Q: What is the starting design, and how does it sit on its target?

A: It is a 90-residue minibinder paired with a bacterial penicillinase repressor, and the predictions give it no reliable placement. All structures and outcomes here are computed, and none has been checked by experiment.

Q: These are the starting sequences.

Target: MPQLKESELEVLRILWEQGPQKPAEIQEQFAWIIENGTLRSVLRGLVESGHATREKQGKAYFYRASASKRNMLSKMFRRMADVFTGGSPAELITQLVQAEKLSPDEIEQLRQIAQDEPKRPKKKQRK

Binder: DSDSKFLRRRFKRFLYRIIKKLAPFYMAFPPEQNPDENEDEEEEEKEKEEEESEEEEEEAAAAVVKYFYPLMKDYLQELILDALKKIAKQ

Computed backbone of the complex, before any changes:
Amino acid sequence: MPQLKESELEVLRILWEQGPQKPAEIQEQFAWIIENGTLRSVLRGLVESGHATREKQGKAYFYRASASKRNMLSKMFRRMADVFTGGSPAELITQLVQAEKLSPDEIEQLRQIAQDEPKRPKKKQRK
Amino acid sequence: DSDSKFLRRRFKRFLYRIIKKLAPFYMAFPPEQNPDENEDEEEEEKEKEEEESEEEEEEAAAAVVKYFYPLMKDYLQELILDALKKIAKQ
Repeated sequence: MPQLKESELEVLRILWEQGPQKPAEIQEQFAWIIENGTLRSVLRGLVESGHATREKQGKAYFYRASASKRNMLSKMFRRMADVFTGGSPAELITQLVQAEKLSPDEIEQLRQIAQDEPKRPKKKQRK
Repeated sequence: DSDSKFLRRRFKRFLYRIIKKLAPFYMAFPPEQNPDENEDEEEEEKEKEEEESEEEEEEAAAAVVKYFYPLMKDYLQELILDALKKIAKQ
């Protein structure tokens, strides 16, 4: 069976882009063909995990993402941190970086890139 | 210039490896997230004809990268920068 993670992400993408949606509307916007039963299972899982909420309007449920992409990513990091480091996303990332066993030169290179230095060569500029 | 291109590719590869490690945890959160725990009176039909995990793991990582990379880049850059500064001082 394919991973439900991709279907969950596709649902969330649709909800982030479109706002509250009914299951039929979500199904129509999927990038691939998804069966109704599979979609319902994905939606149930998202609601149970807190990534989506639903509200009944008339006879249909409308689904909404519970948080923005940013909040979901932060939530994911907290879940990982709870398992590995006692709840600190910053410490988790530090451990993951340390696990790469980077040399000091590699660390400095990555620091420069992480500061978002696009392409303008700085050796010619006198800033 | 080849240094800049090399560094960008190296950073993307590093970020990809971090994101790949994160993908399983999105789905591996506590058992209470089991979709089968509370059937909603409709049909809960899930099939796991899955026996092949290595290729599935790569597919899951690709999906996480596809949807989360733009967001994770921004968020991770702050955390990675802090981590790199901390490690470099030691």

What happens when the binder's loop residue Gln33 changes to Met, and Pro70 in helix 3 to Arg?

A: The mutant ranks better and becomes the incumbent. It now has a credible pose, although neither new side chain keeps a consistent contact with the target. Removing a proline may steady the helix, but the two changes cannot be judged separately.

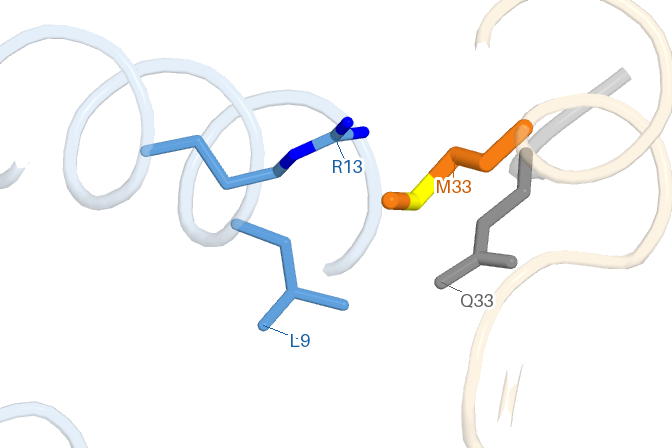
Gln33 to Met near target Leu9 and Arg13, with the old binder overlaid on the new pose, the old side chain gray, the new one orange and target residues blue. These views use one predicted model apiece and draw its polar contacts as dashes; the discussion ignores those that don't recur across predictions.

Q: What about Arg17 to Ala in helix 1, with Pro35 to Lys in the loop?

A: This pair ranks worse and is dropped. Binder Arg17 forms a salt bridge with target Glu100, while Pro35 has no lasting contact. The mutant's placement becomes uncertain, and either the missing charge or a looser loop could be responsible.

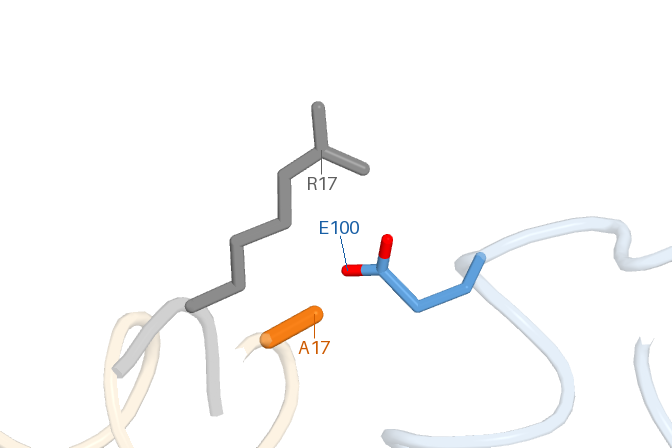
Arg17 to Ala beside target Glu100, with the mutant overlaid on the earlier pose.

Q: And Gln77 to His, in helix 3?

A: It is predicted to improve binding and is kept. The glutamine only grazes target Ala114, Glu117 and Pro118. Histidine rests against Ala114 and Glu117 and hydrogen-bonds to the Ala114 backbone, so its polar ring seems to turn a loose contact into a defined one.

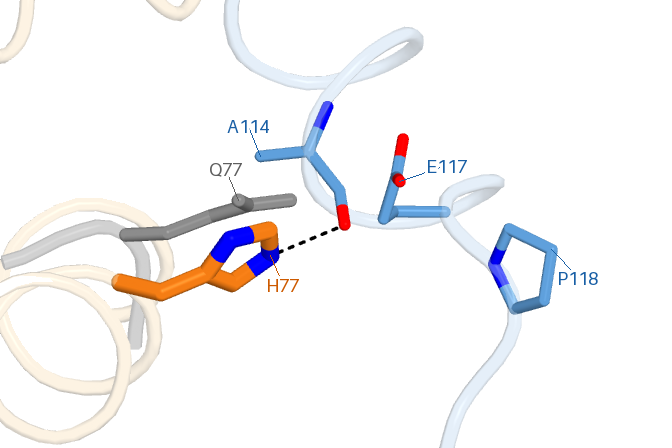
Gln77 to His with target Ala114, Glu117 and Pro118.

Q: How do Lys12 to Glu in helix 1 and Pro30 to Met in the loop fare?

A: Together they rank better, giving a new incumbent. Binder position 12 has no regular partner before or after. Pro30 lies against target Glu6, whereas methionine reaches target Leu9, a more natural match for a hydrophobic side chain. Binder Phe11 and Leu22 also pick up target Leu110 and Leu92. The methionine is a plausible contributor, but its effect is not isolated.

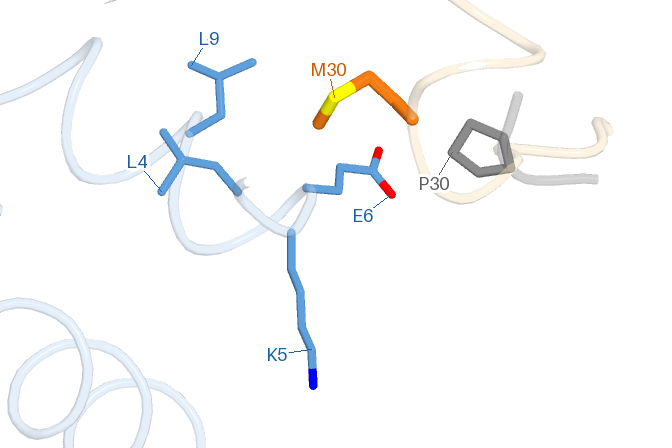
Pro30 to Met near target Leu4, Lys5, Glu6 and Leu9, with the old binder overlaid on the new pose.

Q: What does Ile87 to Leu do in helix 3?

A: It ranks about the same, so isoleucine stays. Both side chains meet target Val97, Gln98 and Ile107, and leucine gives up Thr94. This patch apparently accepts either hydrophobic shape.

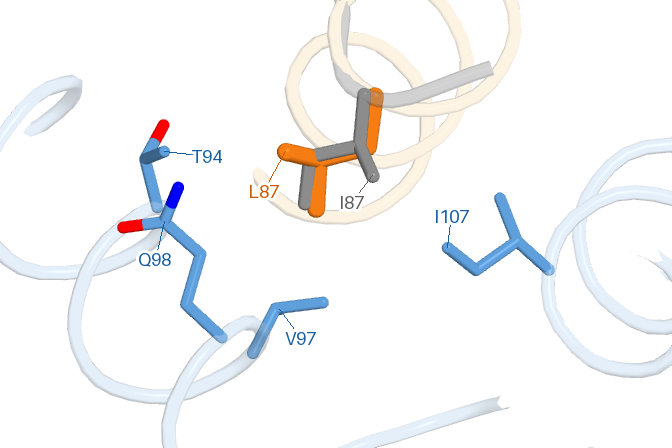
Ile87 to Leu among target Thr94, Val97, Gln98 and Ile107.

Q: Suppose Arg10 changes to Leu in helix 1, and Leu71 to Phe in helix 3?

A: The mutant ranks far worse and is discarded. It no longer has a dependable pose. Binder Arg10 makes a salt bridge with target Glu106 and a hydrogen bond to Gln109, which leucine cannot supply. Binder Leu71 nestles against target Leu9, Arg13 and Leu73, where a ring may be too bulky. Either change could do the damage.

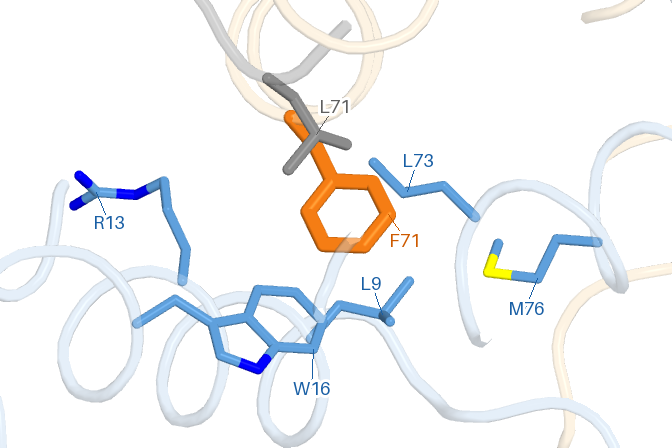
Leu71 to Phe with target Leu9, Arg13, Trp16, Leu73 and Met76.

Q: What about Tyr67 to Ser together with Ile87 to Leu, both in helix 3?

A: The ranking is essentially unchanged, and the incumbent stands. Binder Tyr67 hydrogen-bonds to target Glu10 and leans on Glu10 and Arg13. Serine loses that packing but hydrogen-bonds to both, while Leu87 again lets go of target Thr94. Since Leu87 alone is neutral, a small hydroxyl side chain seems adequate at 67.

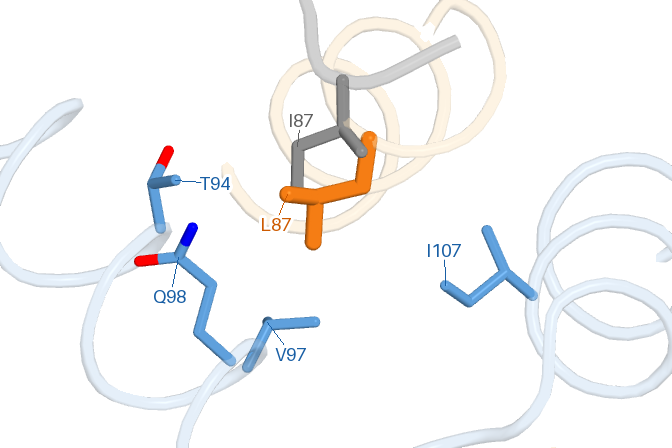
Ile87 to Leu beside target Thr94, Val97, Gln98 and Ile107.

Q: And Asn34 to Trp, in the loop?

A: That is predicted to impair binding, so it is left out. Neither side chain holds a contact with the target. Elsewhere, the salt bridge from binder Glu78 to target Arg70 disappears and some packing shifts, but the contacts give no clear cause.

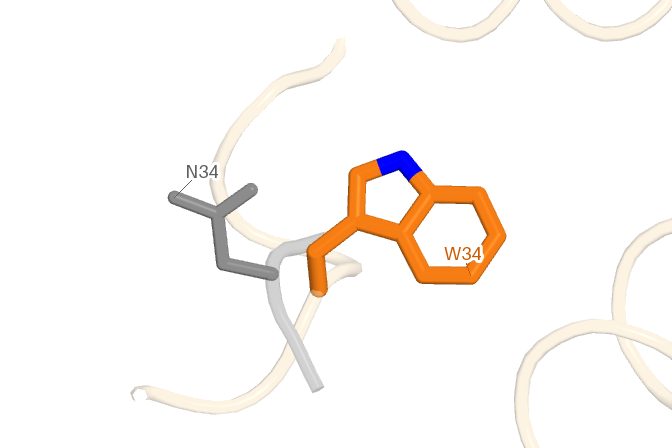
Asn34 to Trp, with no target residue close enough to draw.

Q: How about Leu22 to Val in helix 1, with Leu81 to Val in helix 3?

A: These rank far worse, and both leucines remain. Binder Leu22 touches target Phe77, Leu92 and Leu96, whereas valine touches Phe77 and Met80. At binder position 81, valine keeps target Ala114 but loses Gln115. Binder Phe14 also parts from target Leu102 and Leu110. Valine is shorter and less suited to helices, which may loosen the interface, though the blame cannot be divided.

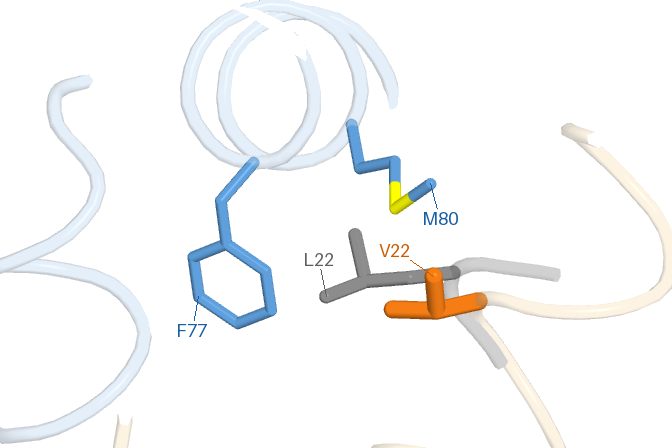
Leu22 to Val near target Phe77 and Met80, with the old binder overlaid on the new pose.

Q: What does Arg17 to Ala do by itself?

A: It leaves the ranking about level and is not adopted. The salt bridge to target Glu100 shrinks to a glancing contact, so it looks dispensable. That points toward Pro35 to Lys in the earlier pair, although the incumbent has changed since then.

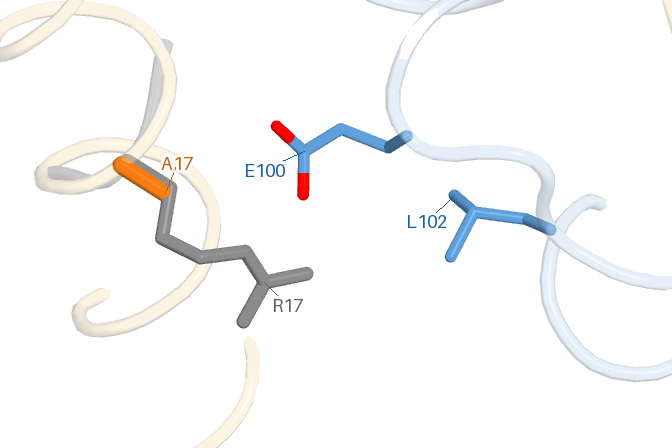
Arg17 to Ala near target Glu100 and Leu102.

Q: And Tyr67 to Ile?

A: This mutant ranks worse and is set aside. Isoleucine still packs against target Arg13 but cannot hydrogen-bond to target Glu10. Tyrosine and serine both make that bond, which suggests the hydroxyl matters more than bulk.

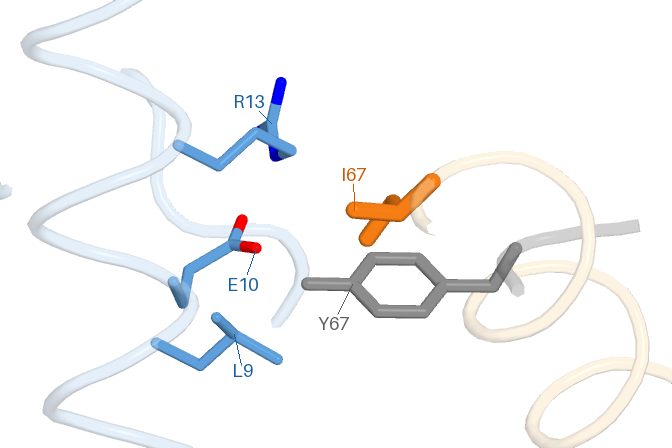
Tyr67 to Ile with target Leu9, Glu10 and Arg13.

Q: What if Arg17 changes to Glu?

A: Predicted binding is much the same, and arginine is retained. Glutamate loses the salt bridge to target Glu100 and finds no stable replacement. With even a reversed charge tolerated, this position seems to contribute little.

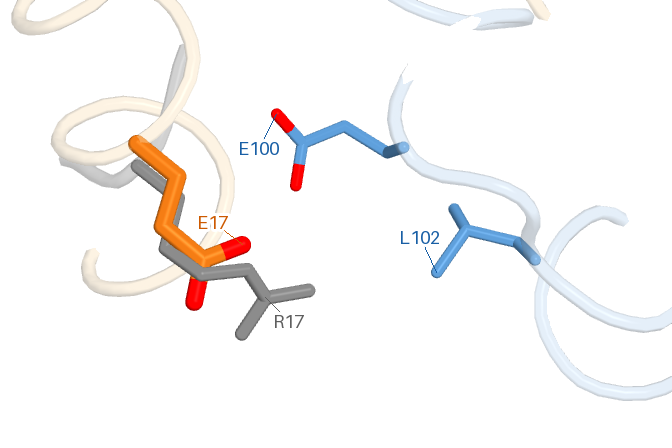
Arg17 to Glu near target Glu100 and Leu102.

Q: How does Phe68 to Tyr fare, in helix 3?

A: It ranks better and is carried forward. Phenylalanine just brushes target Met80, and tyrosine just brushes target Leu9, so direct contact explains little. The benefit may come from repacking: binder Leu22 trades target Phe77 and Leu92 for Met80 and Phe84, and binder Tyr26 gains target Met76.

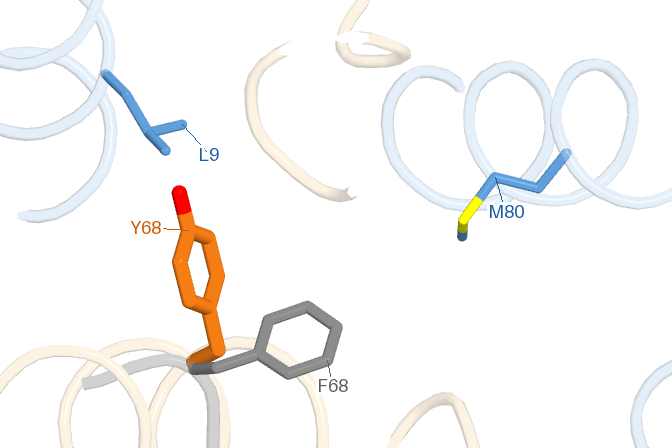
Phe68 to Tyr with target Leu9 and Met80.

Q: What about Phe25 to Leu, in helix 1?

A: It is predicted to impair binding severely and is rejected. Binder Phe25 lies against target Phe84. Leucine touches both Phe84 and Met80, but binder Leu22 loses Phe84, and binder Met27 loses target Lys5 and Glu6. The aromatic pairing may hold this end of the helix in a way leucine cannot.

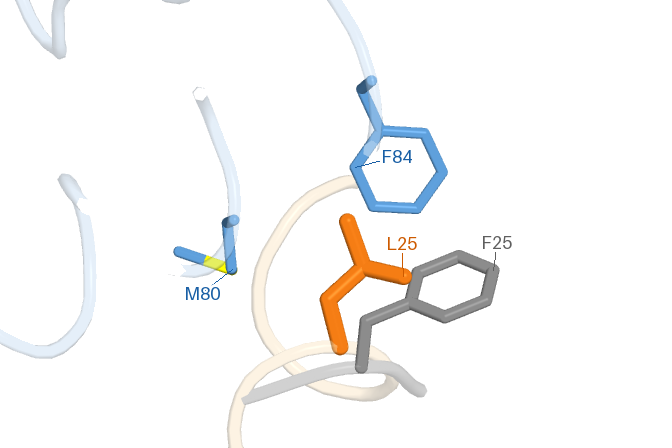
Phe25 to Leu beside target Met80 and Phe84.

Q: And Leu81 to Gln?

A: The mutant ranks worse, so leucine stays. Glutamine meets the same target residues, Ala114 and Gln115, but binder Lys85 loses target Arg111, and binder Lys21 and Leu22 lose some packing too. A polar amide probably suits this spot less well than leucine's hydrophobic tip.

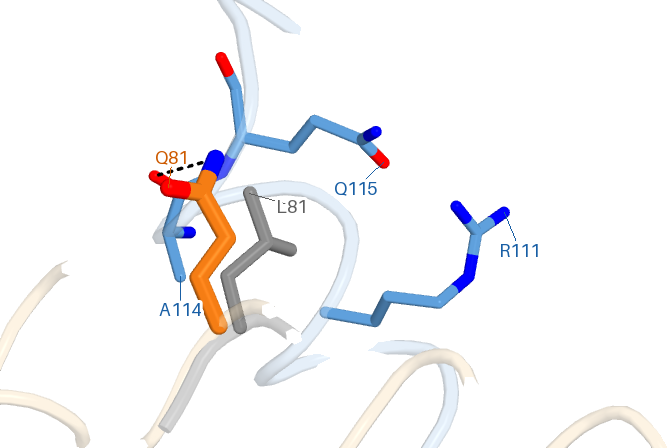
Leu81 to Gln with target Arg111, Ala114 and Gln115.

Q: What does Ala28 to Glu do in helix 1?

A: It ranks about even and is not taken up. Both side chains only skim target Lys5 and Arg79, and the added negative charge forms no salt bridge with either.

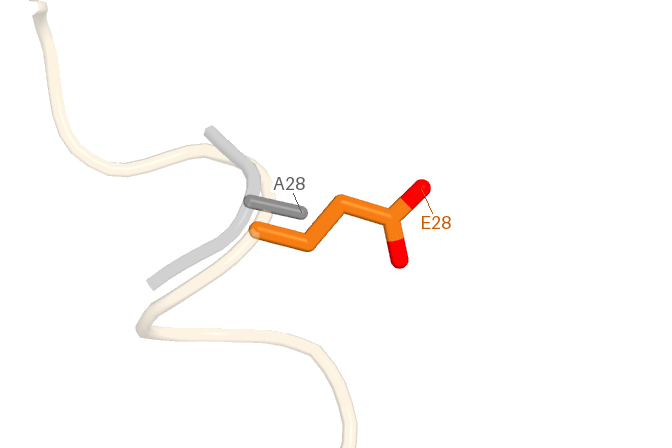
Ala28 to Glu, with no target residue close enough to draw.

Q: Which design is best overall?

A: It is the one carrying Lys12 to Glu, Pro30 to Met, Gln33 to Met, Phe68 to Tyr, Pro70 to Arg and Gln77 to His. It ranks far better than the start and has a confidently predicted interface. In it, binder Met33 has settled against target residues including Leu9, Leu12 and Met72, and binder Arg70 forms a salt bridge with target Glu17, though it also lies near the like charge of target Arg13.

Its sequence is: DSDSKFLRRRFERFLYRIIKKLAPFYMAFMPEMNPDENEDEEEEEKEKEEEESEEEEEEAAAAVVKYYYRLMKDYLHELILDALKKIAKQ

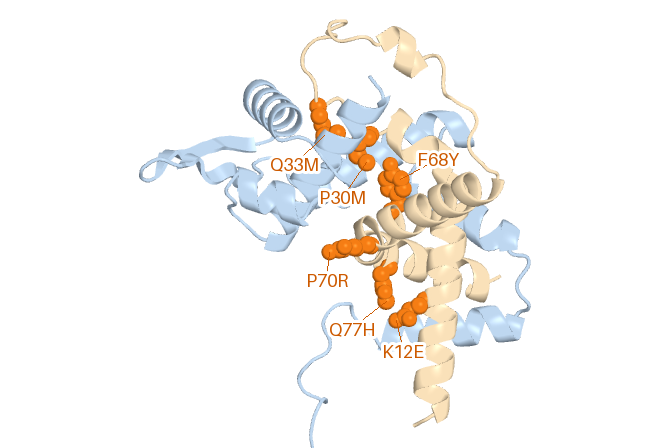
The final complex, with the target pale blue, the binder pale orange and side chains that differ from the start as orange spheres.

Q: What does this target want from a binder?

A: The predictions favor broad hydrophobic coverage of its helices. In binder helix 1, Leu22, Phe25, Tyr26 and Phe29 cover the target patch of Met76, Phe77, Met80 and Phe84, with an aromatic ring preferred at 25. Binder Phe11, Phe14 and Ile18 continue across target Leu96, Val97 and Leu110, and the loop methionines at 30 and 33 meet target Leu9. In helix 3, leucine is favored at 81, and either isoleucine or leucine serves at 87.

The favored polar features are a binder hydroxyl at 67 for target Glu10 and histidine at 77 for the backbone of target Ala114. Tyrosine is preferred at 68, for less clear reasons, while binder positions 17 and 28 tolerate the changes tried.

The predictions argue against leucine at binder position 25, tryptophan at 34, isoleucine at 67 and glutamine at 81. They also favor keeping binder Arg10, Leu22, Pro35 and Leu71, though the evidence for these comes only from paired changes.